# Designing a minibinder against a Claviceps cell wall protein

The most distinctive residue of this site is an isoleucine at the start of a target helix, just after a proline and a leucine. The target is a cell wall protein from Claviceps, and the binder has 65 residues in two helices. All structures and binding outcomes here are computed, not measured.

Target sequence: MKFTTVSVVLCALSSASALPLDAFSVQKAQALPDHSTNPVLDLLTASEAKDDDLKAAVDNWKTRNPLEPARALIETLKNGAASLSSAPVLSVAQAMDLTKSSQDLEAHTKKLVESIKAQRDNAKAANACGIVRKVIEEVSAASAAFVDATVSKIPLIGQSIARKQSQGTLDAWADAKSFFSEANCA

Starting binder: MKTPSELIKILKKLAQKLMDEAEENAKSMSEEERENEWEAFFKIYKILDKIDELEKKVEEIKKEI

The two are predicted to dock like this:
């Protein structure tokens, strides 16, 4: 007999006034683990900050060198992916806590890509299209490795959704790669 | 007697435990079944968070009166 998570939770809510929760929750529910430590959450937050640092440099390219924050972003993603190889699989609770940070990272990545795209004419004028393409390729590859590592730490039941939720970030870099292709940015 | 916020936290922990049990069975599920369970659980969790948030705002408003 299949039970959906929704049906079971609704039954628990409806029984609050009359039935003890013994058959359901009293099995030591009070000792549930603390999920305040989350290495994936920390890495998502760090990656978002590096997106913003790079965006600030790209927006001020006349006075700021974007290559330093670009390298910092690449290294944050690559080192983050590597650090997760020895990390345990997250609990369902820890994985649930990632959704907002994953959405925030995607939103900031899209804003960064839009800032980079806004500089295409300046990259052409500076004969920098090749350098920009190389950086975009490196960030895209680092992002893919980071996504693979983070998804591998999601419980199996959530991995397909986590992969789908990460696709927007990867698609943003693929769009940037196309926008700066040799055909579009010689 | 437990407060509404304390009851909501208990219900969130029960939902987490039920999802952990679903994870034990995940490899016998199709990908669509896994996604449906995850989405259903996540929706319930979000509703409980919203109720808790609203209860806290009501309490803040009462203190300002």

Each design adds its swaps to the best design so far and is compared with it.

## Around the target's Ile157

The first design combines K13M, R34Y and E35W. Binder Lys13 touches target Leu32, Arg34 lies against target Leu156 and Ile157, and Glu35 hydrogen-bonds to target Ser160 and pairs with Lys164. Benchmarked against the start, the variant ranks far lower for predicted binding. No reliable pose emerges. Two aromatics may crowd this patch, but no swap can be singled out.

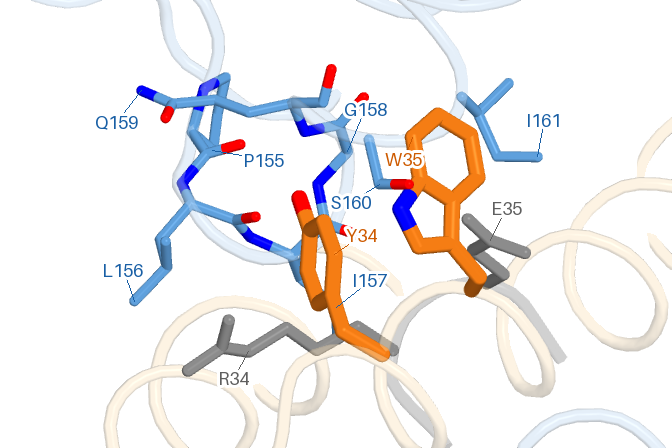
E35W and R34Y laid onto the earlier pose near target Leu156, Ile157 and Ser160, with old side chains gray, new ones orange and target residues blue. In every panel, a dashed line is a polar contact in that particular model; a bond that most other predictions lack is treated as absent in the text.

Next come D20E, E23Q and A26L. Binder Asp20 touches target Val92, Ala26 meets Leu156 and Ile157, and Glu23 hydrogen-bonds to the backbone of those two. The way I see it, this is a large predicted loss, with no dependable pose. Exposed backbone NH groups at the start of a helix suit a carboxylate, so losing that charge is one plausible cause.

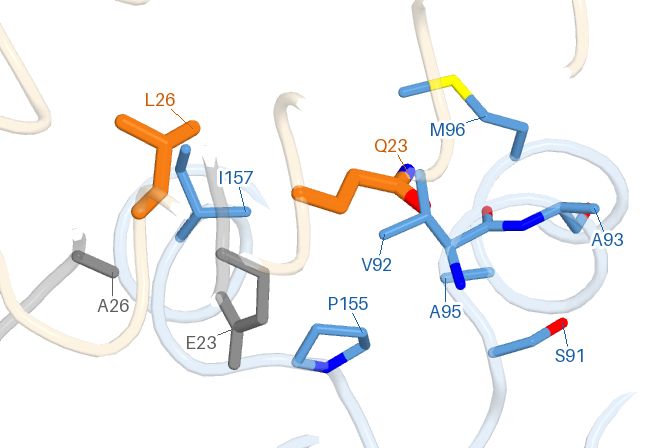
E23Q and A26L laid onto the earlier pose, near target Val92, Pro155 and Ile157.

The following design carries E31Y and I44M. Binder Glu31 hydrogen-bonds to target Ser160, and Ile44 rests on target Val6 and Val9. If you make these swaps, predicted binding goes down. Tyr31 touches Ser160 without the hydrogen bond, Met44 trades Val6 for Leu10, and binder Glu37 loses its bond to target Thr5. The missing hydrogen bonds may be the cost.

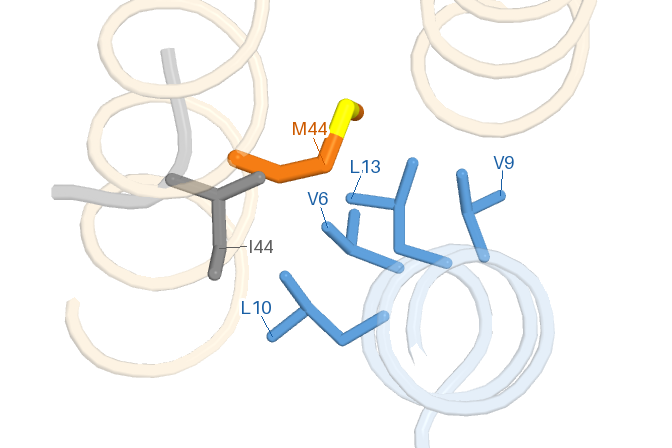
I44M beside target Val6, Val9, Leu10 and Leu13.

L14S and R34I replace the binder leucine on target Phe24 and the arginine on Leu156 and Ile157. Here's the takeaway: modelled binding deteriorates sharply, and the binder has no trustworthy placement. Serine gives up hydrophobic surface and isoleucine lacks arginine's reach, so either could matter.

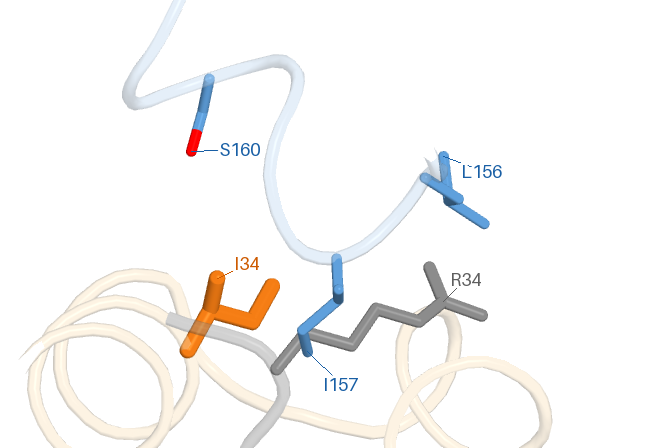
R34I with target Leu156, Ile157 and Ser160.

Now take A15D, E23D and E37Q. Binder Ala15 grazes target Val9, Glu23 holds the Leu156 and Ile157 backbone, and Glu37 bonds to Thr5. This variant is predicted to preserve affinity and is not carried forward. The pose shifts, Asp15 brushes target Met96, and Gln37 loses the Thr5 bond. Asp23 keeps both backbone hydrogen bonds, suggesting that the acid matters more than its length.

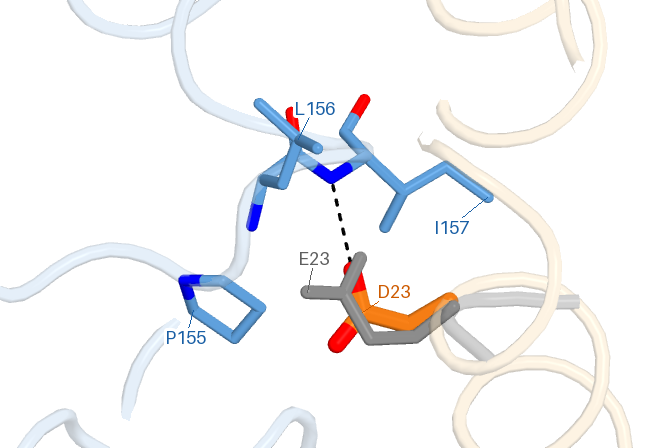
E23D beside target Pro155, Leu156 and Ile157.

## The target's Ser160, Lys164 and their neighbors

With I10S and E35Q, binder Ile10 has no steady target contact, while Glu35 forms the salt bridge to Lys164. Note on this pair: predicted binding goes down. Ser10 skims target Leu21, and Gln35 hydrogen-bonds to Ser160 and Lys164. A neutral amide is probably a weaker partner for lysine, though I10S may contribute.

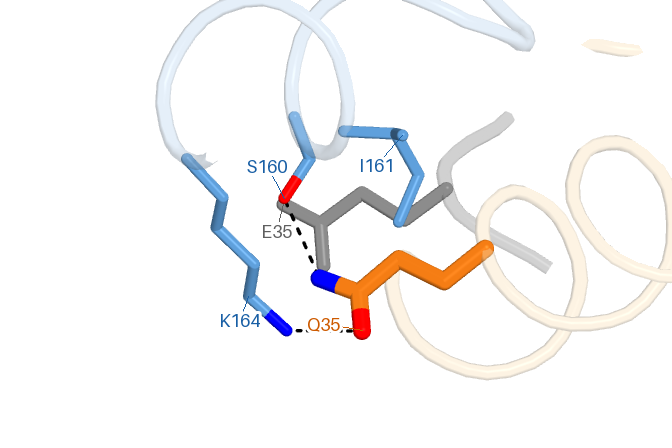
E35Q with target Ser160, Ile161 and Lys164.

E33V and R34Y change binder Glu33, which pairs with target Lys2, and Arg34 on Leu156 and Ile157. Against the best design so far, the variant ranks far lower for predicted binding and finds no convincing pose. Tyr34 is common to this design and the first, although the lost acid is also a suspect.

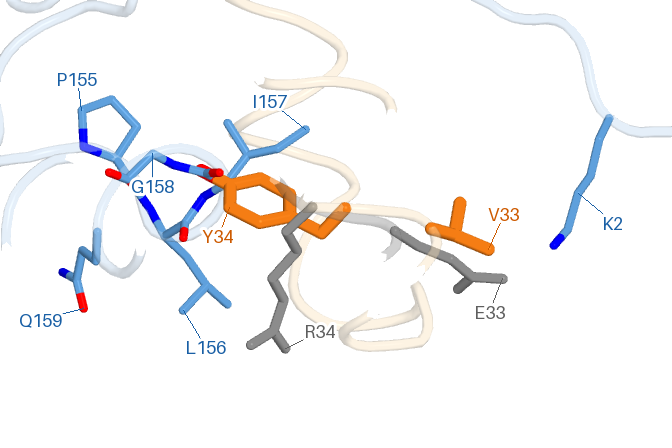
R34Y and E33V laid onto the earlier pose, near target Lys2, Leu156 and Ile157.

R34S and E35V shorten the binder side chains that cover target Leu156, Ile157, Ser160 and Lys164. I read this as a large predicted loss, again without a settled pose. Large and small replacements for Arg34 both accompany steep drops, so its long, flexible, charged side chain may be hard to imitate. It is never changed alone, however.

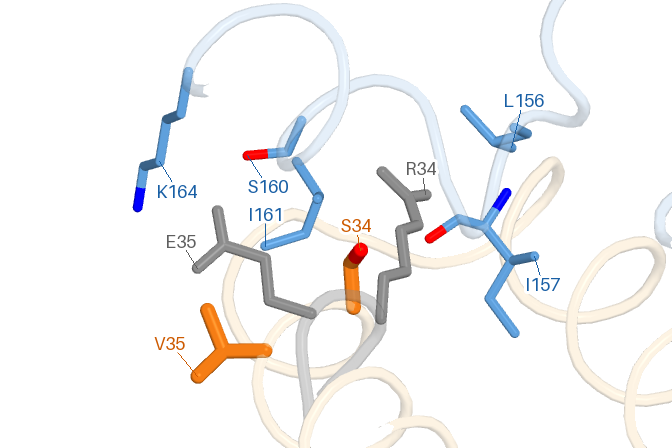
E35V and R34S laid onto the earlier pose, near target Leu156, Ile157, Ser160 and Lys164.

## Along the target's Met96 helix

The next swaps are E23T, F41D and Y45L. Binder Glu23 grips the backbone at Leu156 and Ile157, Phe41 contacts target Thr5 and Met96, and Tyr45 has no steady partner. Make all three and predicted binding plunges, leaving no credible pose. Removing the acid at 23 or putting one beside hydrophobic Met96 could explain it.

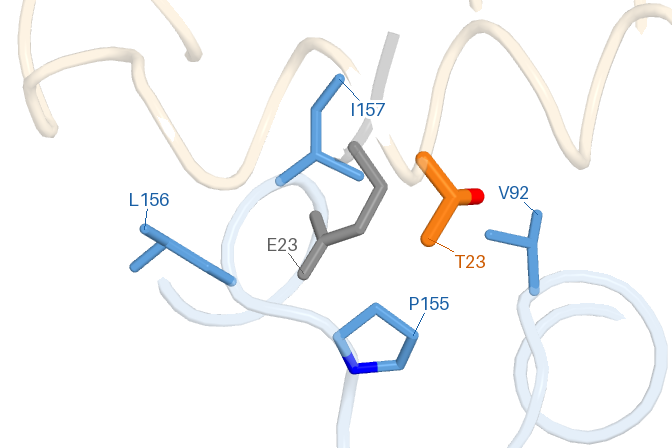
E23T laid onto the earlier pose, near target Val92, Pro155, Leu156 and Ile157.

Consider S5R, K12Y and F42Y. Of the old binder residues, only Phe42 makes steady contact, with target Thr99. The takeaway is that predicted binding improves, and this becomes the best design so far. Tyr42 keeps Thr99, Tyr12 picks up target Leu32, and Arg5 stays free. Binder Met19 gains Met96 and Tyr45 gains Ala93, while Leu18 leaves Val8. The extra packing probably helps, but no swap gets individual credit.

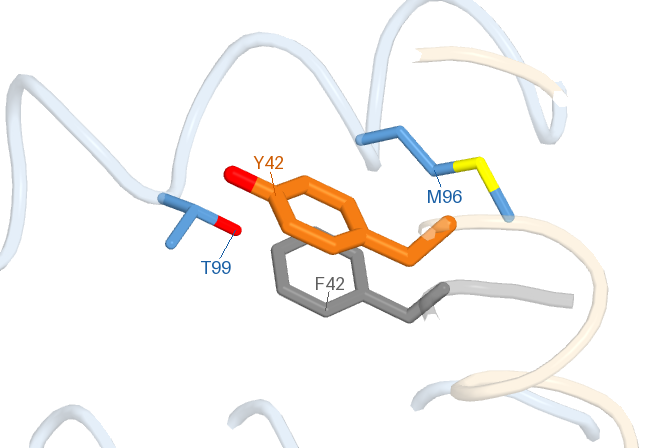
F42Y beside target Met96 and Thr99.

W38F and F41G shrink two binder aromatics. Trp38 sits among target Val92, Ala95, Met96, Ile157, Gly158 and Ile161, and Phe41 now touches Val6 and Met96. The variant comes out as affinity-preserving in the prediction and is not kept. Phe38 reaches the same residues, while Gly41 only grazes its neighbors. The pocket seems to accept a smaller ring, though the swaps could offset each other.

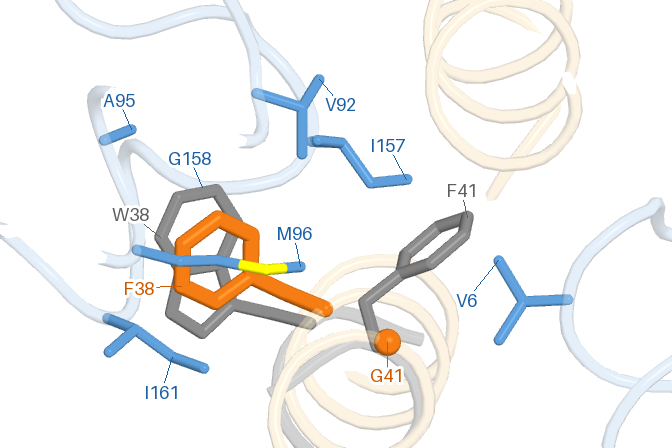
W38F and F41G among target Val6, Val92, Met96, Ile157 and Ile161.

Then come Y45R and I51L. Binder Tyr45 now hydrogen-bonds to target His35 and Asp97 and touches Ala93 and Met96, while Ile51 has no steady contact. Note on these swaps: predicted binding goes up, and both are carried forward. Arg45 forms a salt bridge with Asp97. Since Leu51 still has no partner, that charge pair is the likelier cause.

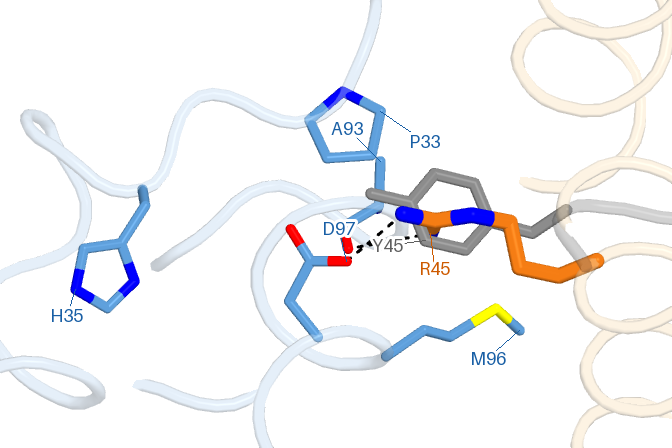
Y45R near target His35, Ala93, Met96 and Asp97.

L14V, E35K and R45E alter binder Leu14, on target Ala12 and Phe24, and the partners of target Lys164 and Asp97. Benchmarked against the best design so far, the variant ranks far lower for predicted binding. The pose shifts and Val14 keeps only Phe24. Lys35 now faces Lys164 and Glu45 faces Asp97, so repulsion replacing attraction is the likely reason.

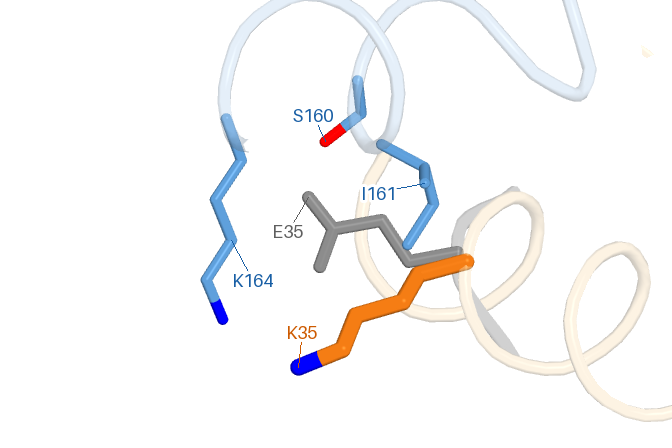
E35K with target Ser160, Ile161 and Lys164.

## The target's N-terminal helix and the rim

The next design has I10Q, E23W and I44L. Binder Ile10 has no steady partner, Glu23 bonds to the target backbone, and Ile44 touches target Thr5 and Val9. To my eye, this is a large predicted loss, with no reliable pose. Tryptophan cannot accept Glu23's hydrogen bonds, which fits the other neutral replacements there, though each has companion swaps.

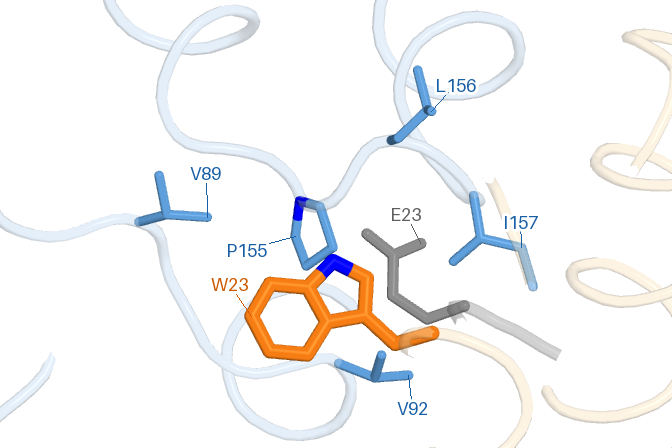
E23W near target Val92, Pro155, Leu156 and Ile157.

In E37T and D52N, binder Glu37 starts out bonded to target Thr5 and touching Ile157, while Asp52 has no steady contact. If you make these swaps, predicted binding stays put, and neither is kept. The pose shifts and Thr37 retains only Ile157. As with Gln37, the Thr5 bond looks dispensable.

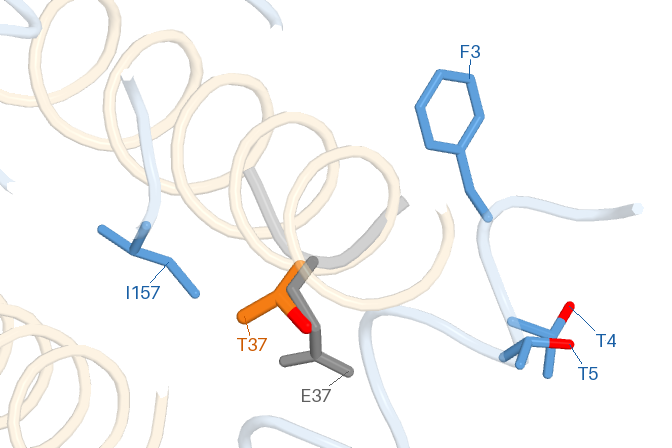
E37T near target Thr4, Thr5 and Ile157.

F41G returns, this time with K56S. Binder Phe41 lies against target Thr5 and Met96, and Lys56 has no steady partner. The upshot is that modelled binding improves, making this the best design so far. Gly41 itself makes little contact, but the pose shifts: binder Glu37 and Ala40 gain target Val6, and Ile44 gains Leu13. Removing the ring may let the helices settle together. Still, F41G gives no net gain alongside W38F, and K56S may contribute.

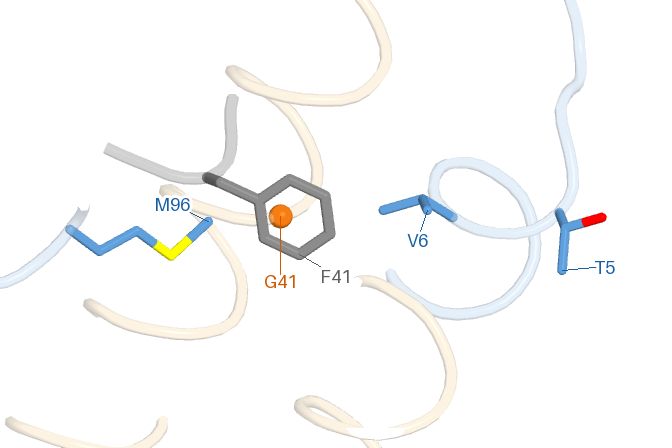
F41G beside target Thr5, Val6 and Met96.

L11M and D52N change binder Leu11, which just brushes target Leu13, and Asp52, which lacks a steady contact. The variant is predicted to preserve affinity and is not adopted. Neither new residue engages the target. The pose shifts, and Glu37 loses Val6 and Ile44 loses Leu13, so those contacts alone probably don't explain the previous gain.

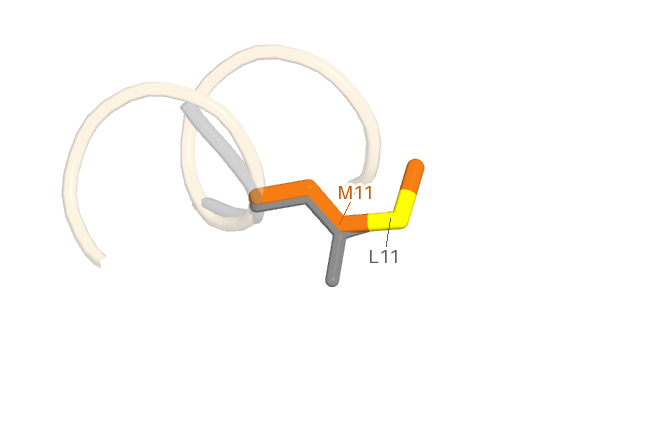
L11M with the old binder laid onto the new pose, with no target residue close enough to draw.

## The whole interface

The best design overall carries S5R, K12Y, F41G, F42Y, Y45R, I51L and K56S. Its predicted binding is far better than the start's, and its interface is modelled with confidence.

Final binder: MKTPRELIKILYKLAQKLMDEAEENAKSMSEEERENEWEAGYKIRKILDKLDELESKVEEIKKEI

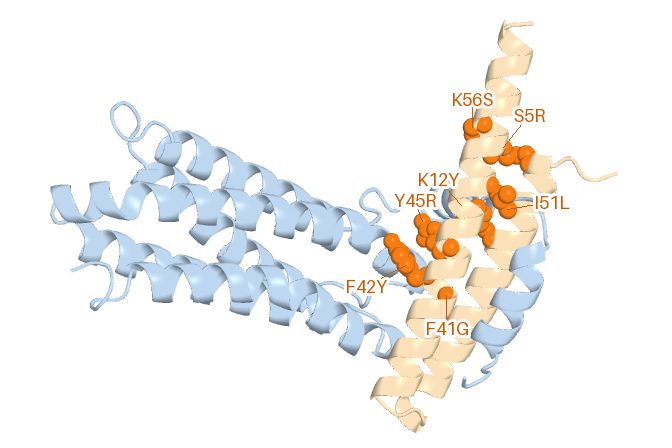
The final complex, with the target pale blue, the binder pale orange and side chains that differ from the start as orange spheres.

The predictions favor a binder that surrounds target Ile157, using Met19, Ala26, Arg34 and an aromatic at 38, either Trp or Phe. They favor an acid at binder position 23 for the Leu156 and Ile157 backbone, Glu31 for Ser160, Glu35 for Lys164 and Arg45 for Asp97. Tyr42 covers target Met96 and Thr99, Ile44 covers Val9, Leu10 and Leu13, and position 41 can be as small as glycine.

They disfavor neutral residues at 23 or 35, replacements for Arg34, and like charges facing target Lys164 or Asp97. Because the swaps come in groups, each of these preferences is an inference.